# Fitting a minibinder to a cystatin domain of kininogen-1

The surface this binder covers, on a cystatin-type domain of human kininogen-1, has three parts: an exposed strand, a helix near the start of the chain, and a patch where a short helix and a loop lie beside the sheet. The 78-residue minibinder meets them with a strand and two of its helices.

Target sequence: CNDKDLFKAVDAALKKYNSQNQSNNQFVLYRITEATKTVGSDTFYSFKYEIKEGDCPVQSGKTWQDCEYKDAAKAATGECTATVGKRSSTKFSVATQTCQITPAE

Starting binder sequence: NSYTVRYSEREMKLSALEELREYYVEKIGGLTANQLRKIREAVERIKKEIDKNLDMDVEEIMRMLRRAIREILAADAQ

Predicted complex (target, then binder):
Amino acid sequence: CNDKDLFKAVDAALKKYNSQNQSNNQFVLYRITEATKTVGSDTFYSFKYEIKEGDCPVQSGKTWQDCEYKDAAKAATGECTATVGKRSSTKFSVATQTCQITPAE
Amino acid sequence: NSYTVRYSEREMKLSALEELREYYVEKIGGLTANQLRKIREAVERIKKEIDKNLDMDVEEIMRMLRRAIREILAADAQ
């Protein structure tokens, strides 16, 4: 039950990244490498994740869950760190996020 | 007055699997009880694969789940 909230936080971070990035294509989640939950007055998720360039144009109307990965030789990759606060069962707010992108060769 | 919990690799992968299942089921919509049962069975098989292969990433989980759902939907088309 509570396990879903981690991935909701990751989804929020990646969707925010894709809405702000200047690439032609959306990035798709590849791996979550580290994650913690801090529980106090509010709940925060802190995590590192890896992304790869997908085949969906930013203007396609699709979200990253519906994109395929671009051919590995042509795909940019990224390593990201984020902190996301849970505001309700359905609302997650991205507090911080940084990504380091490696272009395709 | 707070505490921090670190997720294991298994917990991270299971979180992804369950949320992706929910995403795809909601997006498709109109699934029958039999289709939902078959998807649940596929999820249990994927959980077993996660337990067998600690290097399994979200990409592979997503591919397995998508494949299972496509096969279940295709069976009802004929």

The binder's first strand pairs with the target's Ala35 to Val39. Its first helix crosses target Leu6 and Phe7 on the way to target Gln65 and Asp66, while its third helix rests against target Tyr30 and Tyr69. Target residues are always identified as such, and all others belong to the binder.

All structures and binding effects here are computed, not measured. Each candidate makes two substitutions in the best design so far, called the parent, and these carry forward only if the candidate ranks higher.

## The paired strand and the first helix

How does the candidate with Thr4Ser and Val5His stack up against the starting design? Prediction: roughly level, so the start remains the parent.

Thr4 touches target Thr36 and hydrogen-bonds to target Thr38, whereas serine bonds to the backbone of target Lys37. His5 keeps valine's backbone pairing with that lysine. Strands pair through their main chains, which may explain the tolerance.

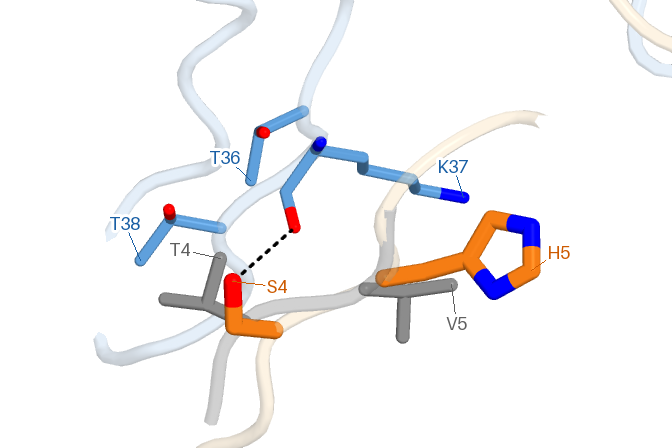
Thr4Ser and Val5His beside target Thr36, Lys37 and Thr38, with old side chains gray, new ones orange and target residues blue. Here and below, any dashes link polar atoms that lie close in one sampled model; the text follows the consensus of the predictions, so the two can differ.

True or false: Val5His with Glu18Tyr weakens binding? Prediction: false, binding becomes slightly stronger, and this candidate is the new parent.

His5 again pairs with target Lys37. On the first helix, Tyr18 lies against target Lys4, as the glutamate did. An aromatic ring can cover a lysine's hydrocarbon stem, but the contacts are unchanged and do not explain the small gain.

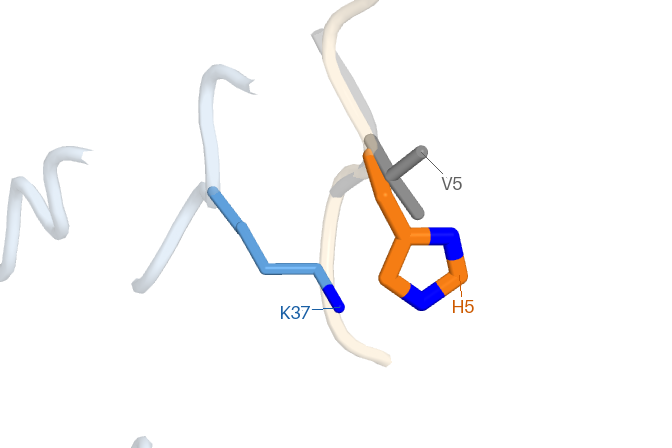
Val5His next to target Lys37.

How do His5Gln and Tyr23Ser alter the way the binder recognises the target? Prediction: recognition worsens.

Gln5 preserves the strand pairing. Tyr23, late in the first helix, hydrogen-bonds to target Thr63 and Asp66 and rests against target Gln65 and Asp66. Serine offers only a hydrogen bond to target Gln65. Losing the ring's reach is the likelier cause, though the two substitutions are not separated.

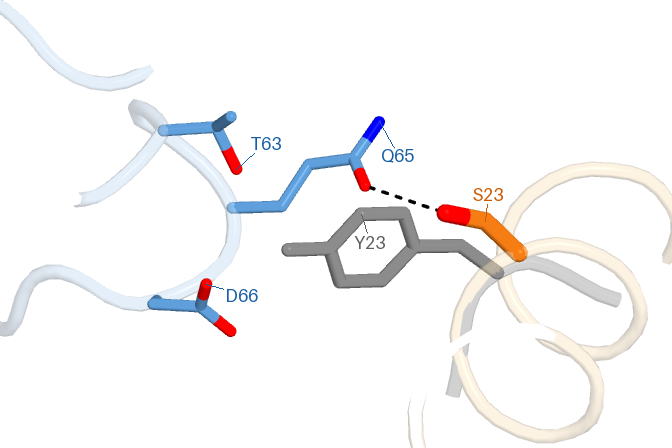
Tyr23Ser with target Thr63, Gln65 and Asp66.

Does Thr4Val with Leu14Ile raise, lower or preserve binding? Prediction: it lowers binding.

Valine has threonine's shape without the hydroxyl, so a hydrogen bond to target Thr38 becomes simple packing. In the first helix, Leu14 has no steady partner and Ile14 only grazes target Asp3. Tyr7 also loses the contacts it makes with that aspartate in the parent. These changes do not single out a cause.

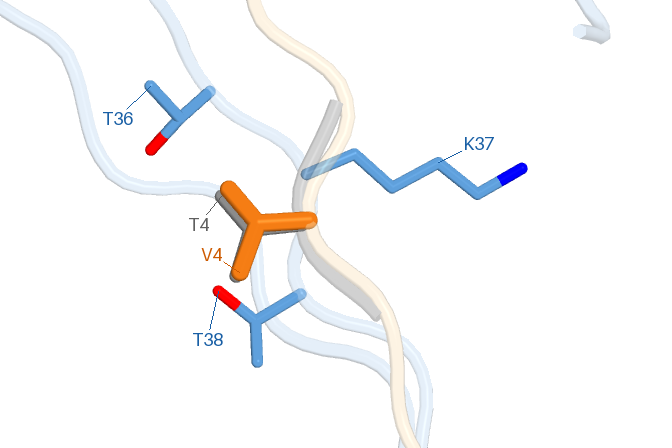
Thr4Val opposite target Thr36, Lys37 and Thr38.

Where do Asn1Leu and Ser15Ala leave the binder relative to its parent? Prediction: about even.

Either residue at the binder's tip only brushes target Val39 and Gly40. Ser15, in the first helix, touches target Leu6 and hydrogen-bonds to the backbone of target Asp3 and Phe7. Alanine makes only faint contact, which suggests those bonds are dispensable when the replacement is small.

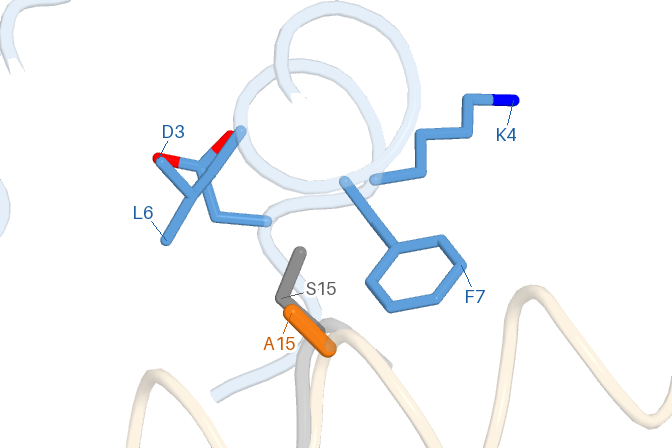
Ser15Ala beside target Asp3, Lys4, Leu6 and Phe7.

## The tyrosine patch and the target's first helix

True or false: Ser2Tyr with Glu59Phe makes a weaker binder? Prediction: false, binding barely shifts.

Near the tip, Tyr2 reaches target Thr38, where serine only skimmed target Val39 and Gly40. On the third helix, Phe59 keeps glutamate's contacts with target Tyr30 and Tyr69 and adds target Val28. Thr4 loses its hydrogen bond to target Thr38, however, so gains and losses may cancel.

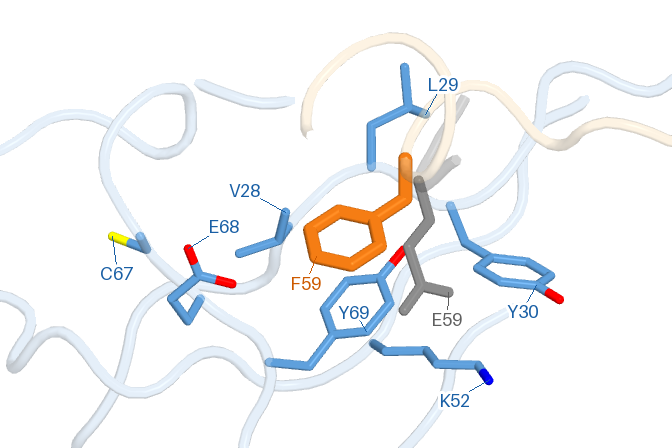
Glu59Phe among target residues including Val28, Tyr30, Lys52 and Tyr69.

What do Leu14Ile and Tyr18Glu do to recognition? Prediction: it is essentially unchanged.

Both new side chains pick up target Asn2, and Glu18 still lies against target Lys4. Its negative charge may suit that lysine about as well as a ring does. Ile14 is tolerated here, hinting that Val4 was the costlier half of its earlier pairing.

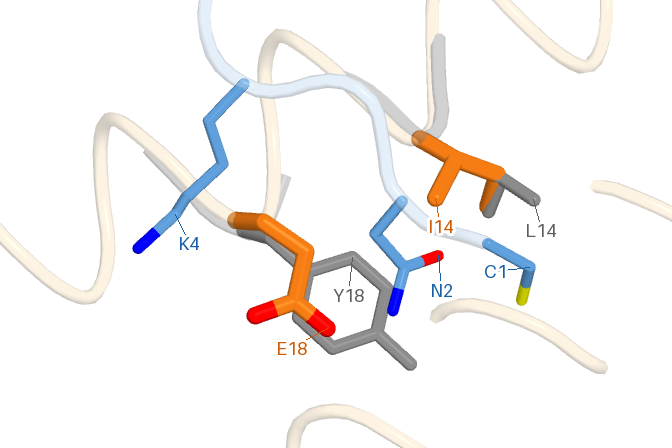
Tyr18Glu and Leu14Ile near target Cys1, Asn2 and Lys4.

Is binding raised, lowered or preserved by Ser15Lys and Glu19Gln? Prediction: lowered.

Lys15 keeps the hydrogen bond to target Asp3 but loses the one to target Phe7. One helical turn along, Gln19 stays on target Phe7 and trades target Lys8 for Lys4. Tyr7 and Met12 both lose packing nearby. Since alanine is tolerated at position 15, lysine's bulk or charge is a plausible problem, although Gln19 may contribute.

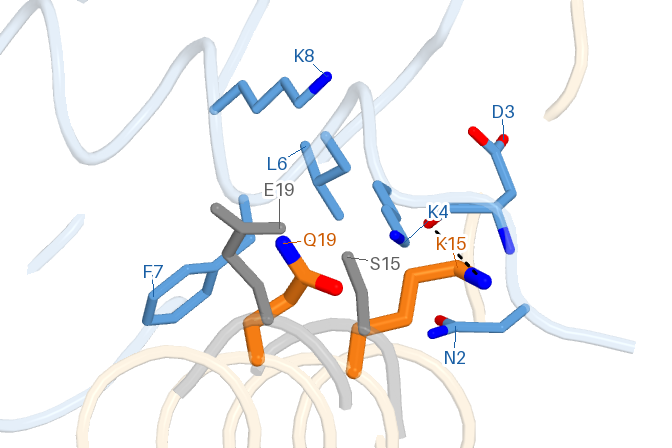
Ser15Lys and Glu19Gln facing target Asp3, Lys4, Leu6, Phe7 and Lys8.

## Where the target's strand and helix meet

How does the candidate with Thr4Ser and Glu19Gly compare with the parent? Prediction: ahead of it, and both substitutions carry forward.

Ser4 gives up the hydrogen bond to target Thr38. Gly19 hardly meets the target, whereas glutamate pressed against target Phe7 and Lys8. Yet Leu20 now reaches target Trp64, and Glu22 gains packing against target Lys4. Thr4Ser was already part of a level candidate, so one reading is that removing the side chain at position 19 lets the helix settle, despite glycine's usual cost to helix stability.

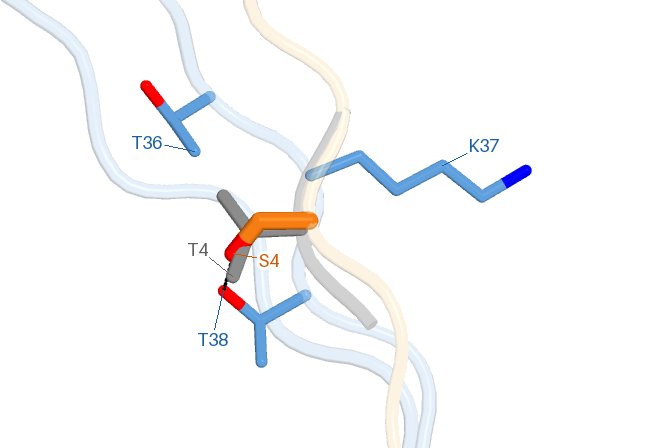
Thr4Ser alongside target Thr36, Lys37 and Thr38.

True or false: Tyr7Phe with Gly19Glu weakens binding? Prediction: true.

Position 7 sits in the loop after the binder's first strand, bridging the target's helix and strand. Phenylalanine keeps that packing and adds target Tyr45, but loses the hydrogen bond to target Asp3. Glu19 returns to target Phe7 and Lys8, while Leu20 leaves target Trp64. That reversal fits the idea that the helix sits better with glycine.

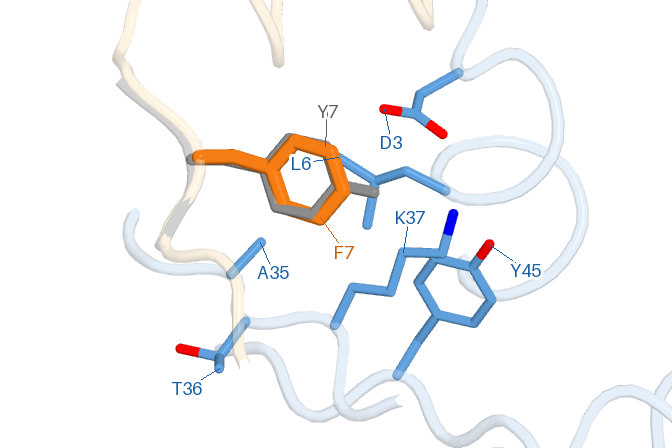
Tyr7Phe amid target Asp3, Leu6, Ala35, Thr36, Lys37 and Tyr45.

How does recognition change when Tyr7Phe comes with Tyr18Glu? Prediction: it stays about the same.

Phe7 makes the same trade as before, and Glu18 keeps target Lys4 while dropping tyrosine's contact with target Asn2. With the hydroxyl at position 7 apparently optional, Gly19Glu becomes the likelier source of the previous setback.

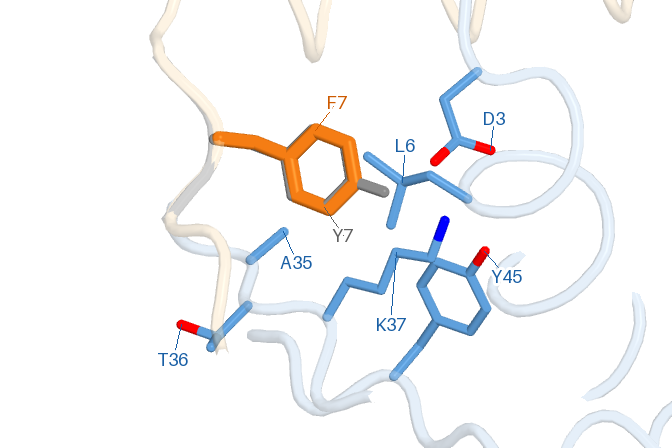
Tyr7Phe with target Asp3, Leu6, Ala35 to Lys37, and Tyr45.

Do Ser15Phe and Asp57Gln raise, lower or preserve binding? Prediction: they lower it.

Phe15 leans on target Asp3 and Leu6 but cannot make serine's hydrogen bonds. As with Lys15, Tyr7 loses packing against target Asp3 and Met12 against target Leu6, again suggesting crowding. In the loop before the third helix, Gln57 loses aspartate's hydrogen bond to target Tyr30 while touching target Tyr30 and Arg31, so it may share the cost.

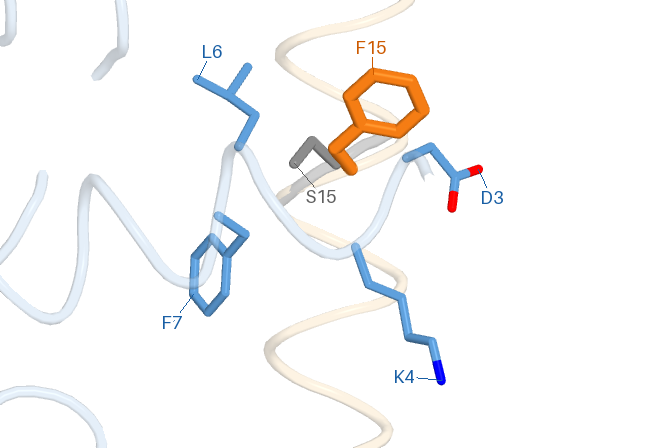
Ser15Phe against target Asp3, Lys4, Leu6 and Phe7.

How do Ser2Leu and Ala16Phe stack up against the parent? Prediction: behind it.

Leu2 reaches target Thr38, as the tolerated Tyr2 did. In the first helix, Ala16 only grazes target Phe7, while phenylalanine contacts target Phe7, Leu29 and Trp64. However, Leu20 loses target Trp64 and Val58 loses target Leu29. The ring seems to displace neighbours that already serve this hydrophobic patch.

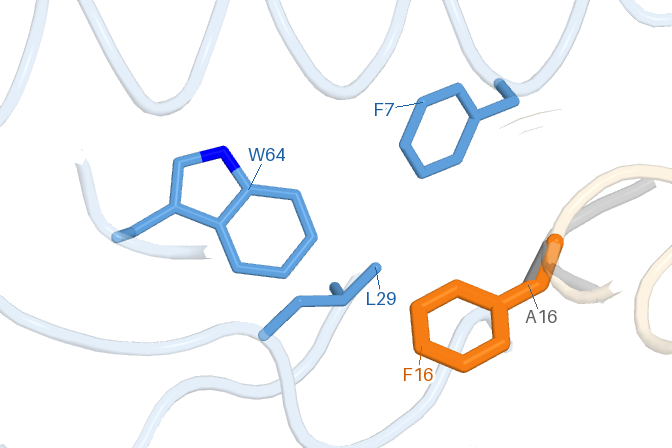
Ala16Phe with target Phe7, Leu29 and Trp64.

## Along the target's sheet

True or false: Tyr3Ser with Glu9Leu loosens the binder's hold? Prediction: false, its hold hardly changes.

Ser3 retains tyrosine's backbone pairing with target Val39, consistent with a strand that depends mostly on its main chain. Early in the first helix, Glu9 has no steady target partner, and leucine only skims target Thr33.

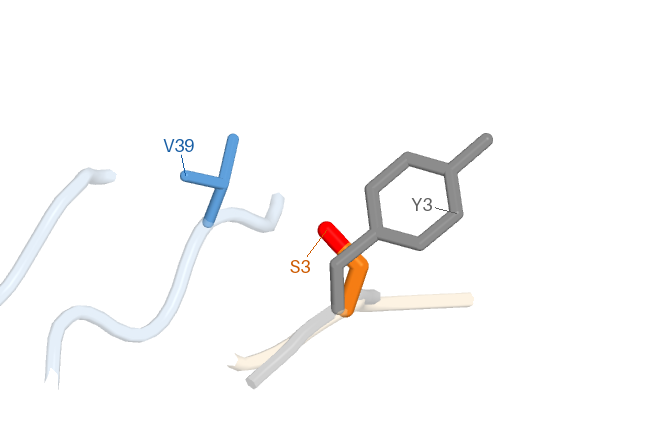
Tyr3Ser beside target Val39.

How do Arg6Thr and Asp57Thr affect recognition? Prediction: it improves slightly, making this candidate the parent.

Both residues at position 6 make only light contact with target Ala35 and Thr36. Thr57 stays against target Tyr30 without aspartate's hydrogen bond. Threonine generally suits strands, and a close approach between like charges, Arg21 and target Lys4, disappears. Either could help, but the contacts give no clear explanation.

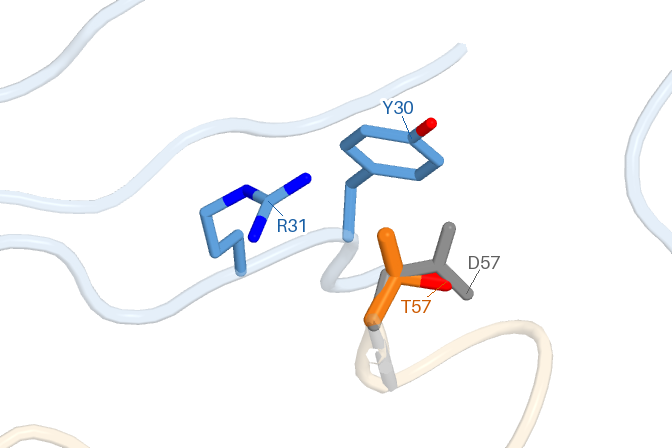
Asp57Thr next to target Tyr30 and Arg31.

Does binding rise, fall or hold with Met12Ser and Tyr24Thr? Prediction: it holds, and the parent stays.

Both positions are on the first helix. Met12 spans target Leu6 and Ile32 through Ala35, of which serine keeps only target Ile32. Thr24 gives up tyrosine's packing and hydrogen bond with target Gln65. New hydrogen bonds from Ser2, Ser4 and Tyr18 may compensate, though the contacts alone would suggest a loss.

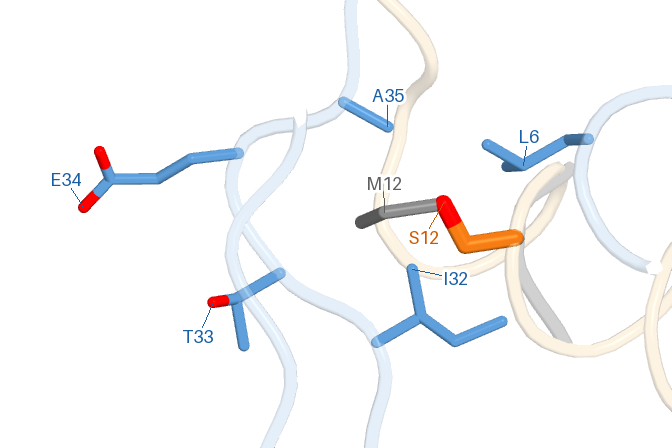
Met12Ser facing target Leu6 and Ile32 through Ala35.

Where does the candidate with Ser4Leu and His5Lys stand against the parent? Prediction: roughly level, so neither substitution is kept.

Leu4 rests on target Thr36, which serine only brushed. Lys5 maintains the backbone pairing with target Lys37 and adds packing against it. Once more, the strand appears to accept quite different side chains.

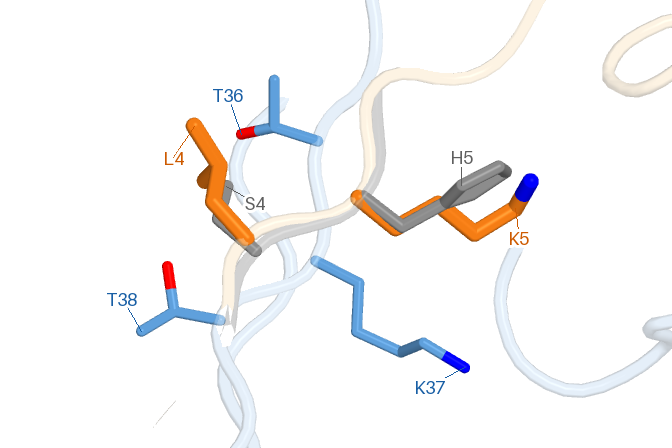
His5Lys and Ser4Leu along target Thr36, Lys37 and Thr38.

## The whole interface

The best design carries Thr4Ser, Val5His, Arg6Thr, Glu18Tyr, Glu19Gly and Asp57Thr. Its predicted binding ranks far above that of the start, and its interface is modelled with confidence.

Best binder sequence: NSYSHTYSEREMKLSALYGLREYYVEKIGGLTANQLRKIREAVERIKKEIDKNLDMTVEEIMRMLRRAIREILAADAQ

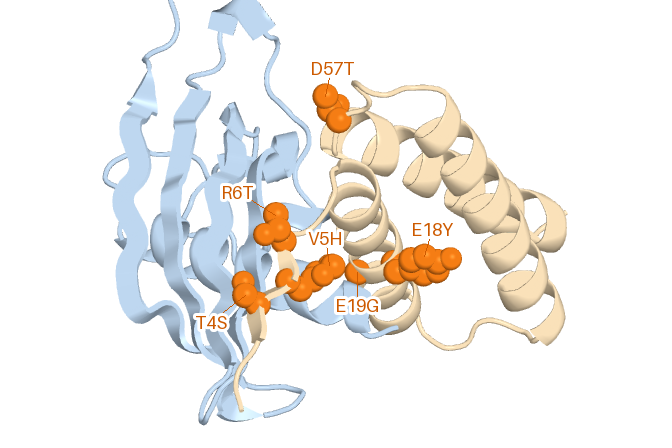
The whole complex, with the target pale blue, the binder pale orange and side chains that differ from the start as orange spheres.

Along the target's strand, the predictions favor backbone pairing from binder positions 3, 5 and 7 to target Val39, Lys37 and Ala35. Side chains on the binder's strand can vary considerably, although Val4 appears in a poorer candidate. At position 7, either tyrosine or phenylalanine bridges to the target's helix.

Against target Leu6 and Phe7, they favor small residues: serine or alanine at 15, alanine at 16 and glycine at 19. Larger side chains fit farther along, with hydrophobic Leu20 on target Phe7 and Trp64, Tyr23 supplying a ring and hydrogen bonds around target Asp66, and Val58 and Met62 covering target Val28 to Tyr30. Glu22, Lys27 and Arg66 form salt bridges with target Lys4, Asp66 and Glu68 respectively, though no candidate tests them.

Because substitutions come in pairs, these preferences remain inferences. The main things the predictions advise against are bulk at positions 15 and 16, restoring glutamate at 19, and shrinking Tyr23 to serine.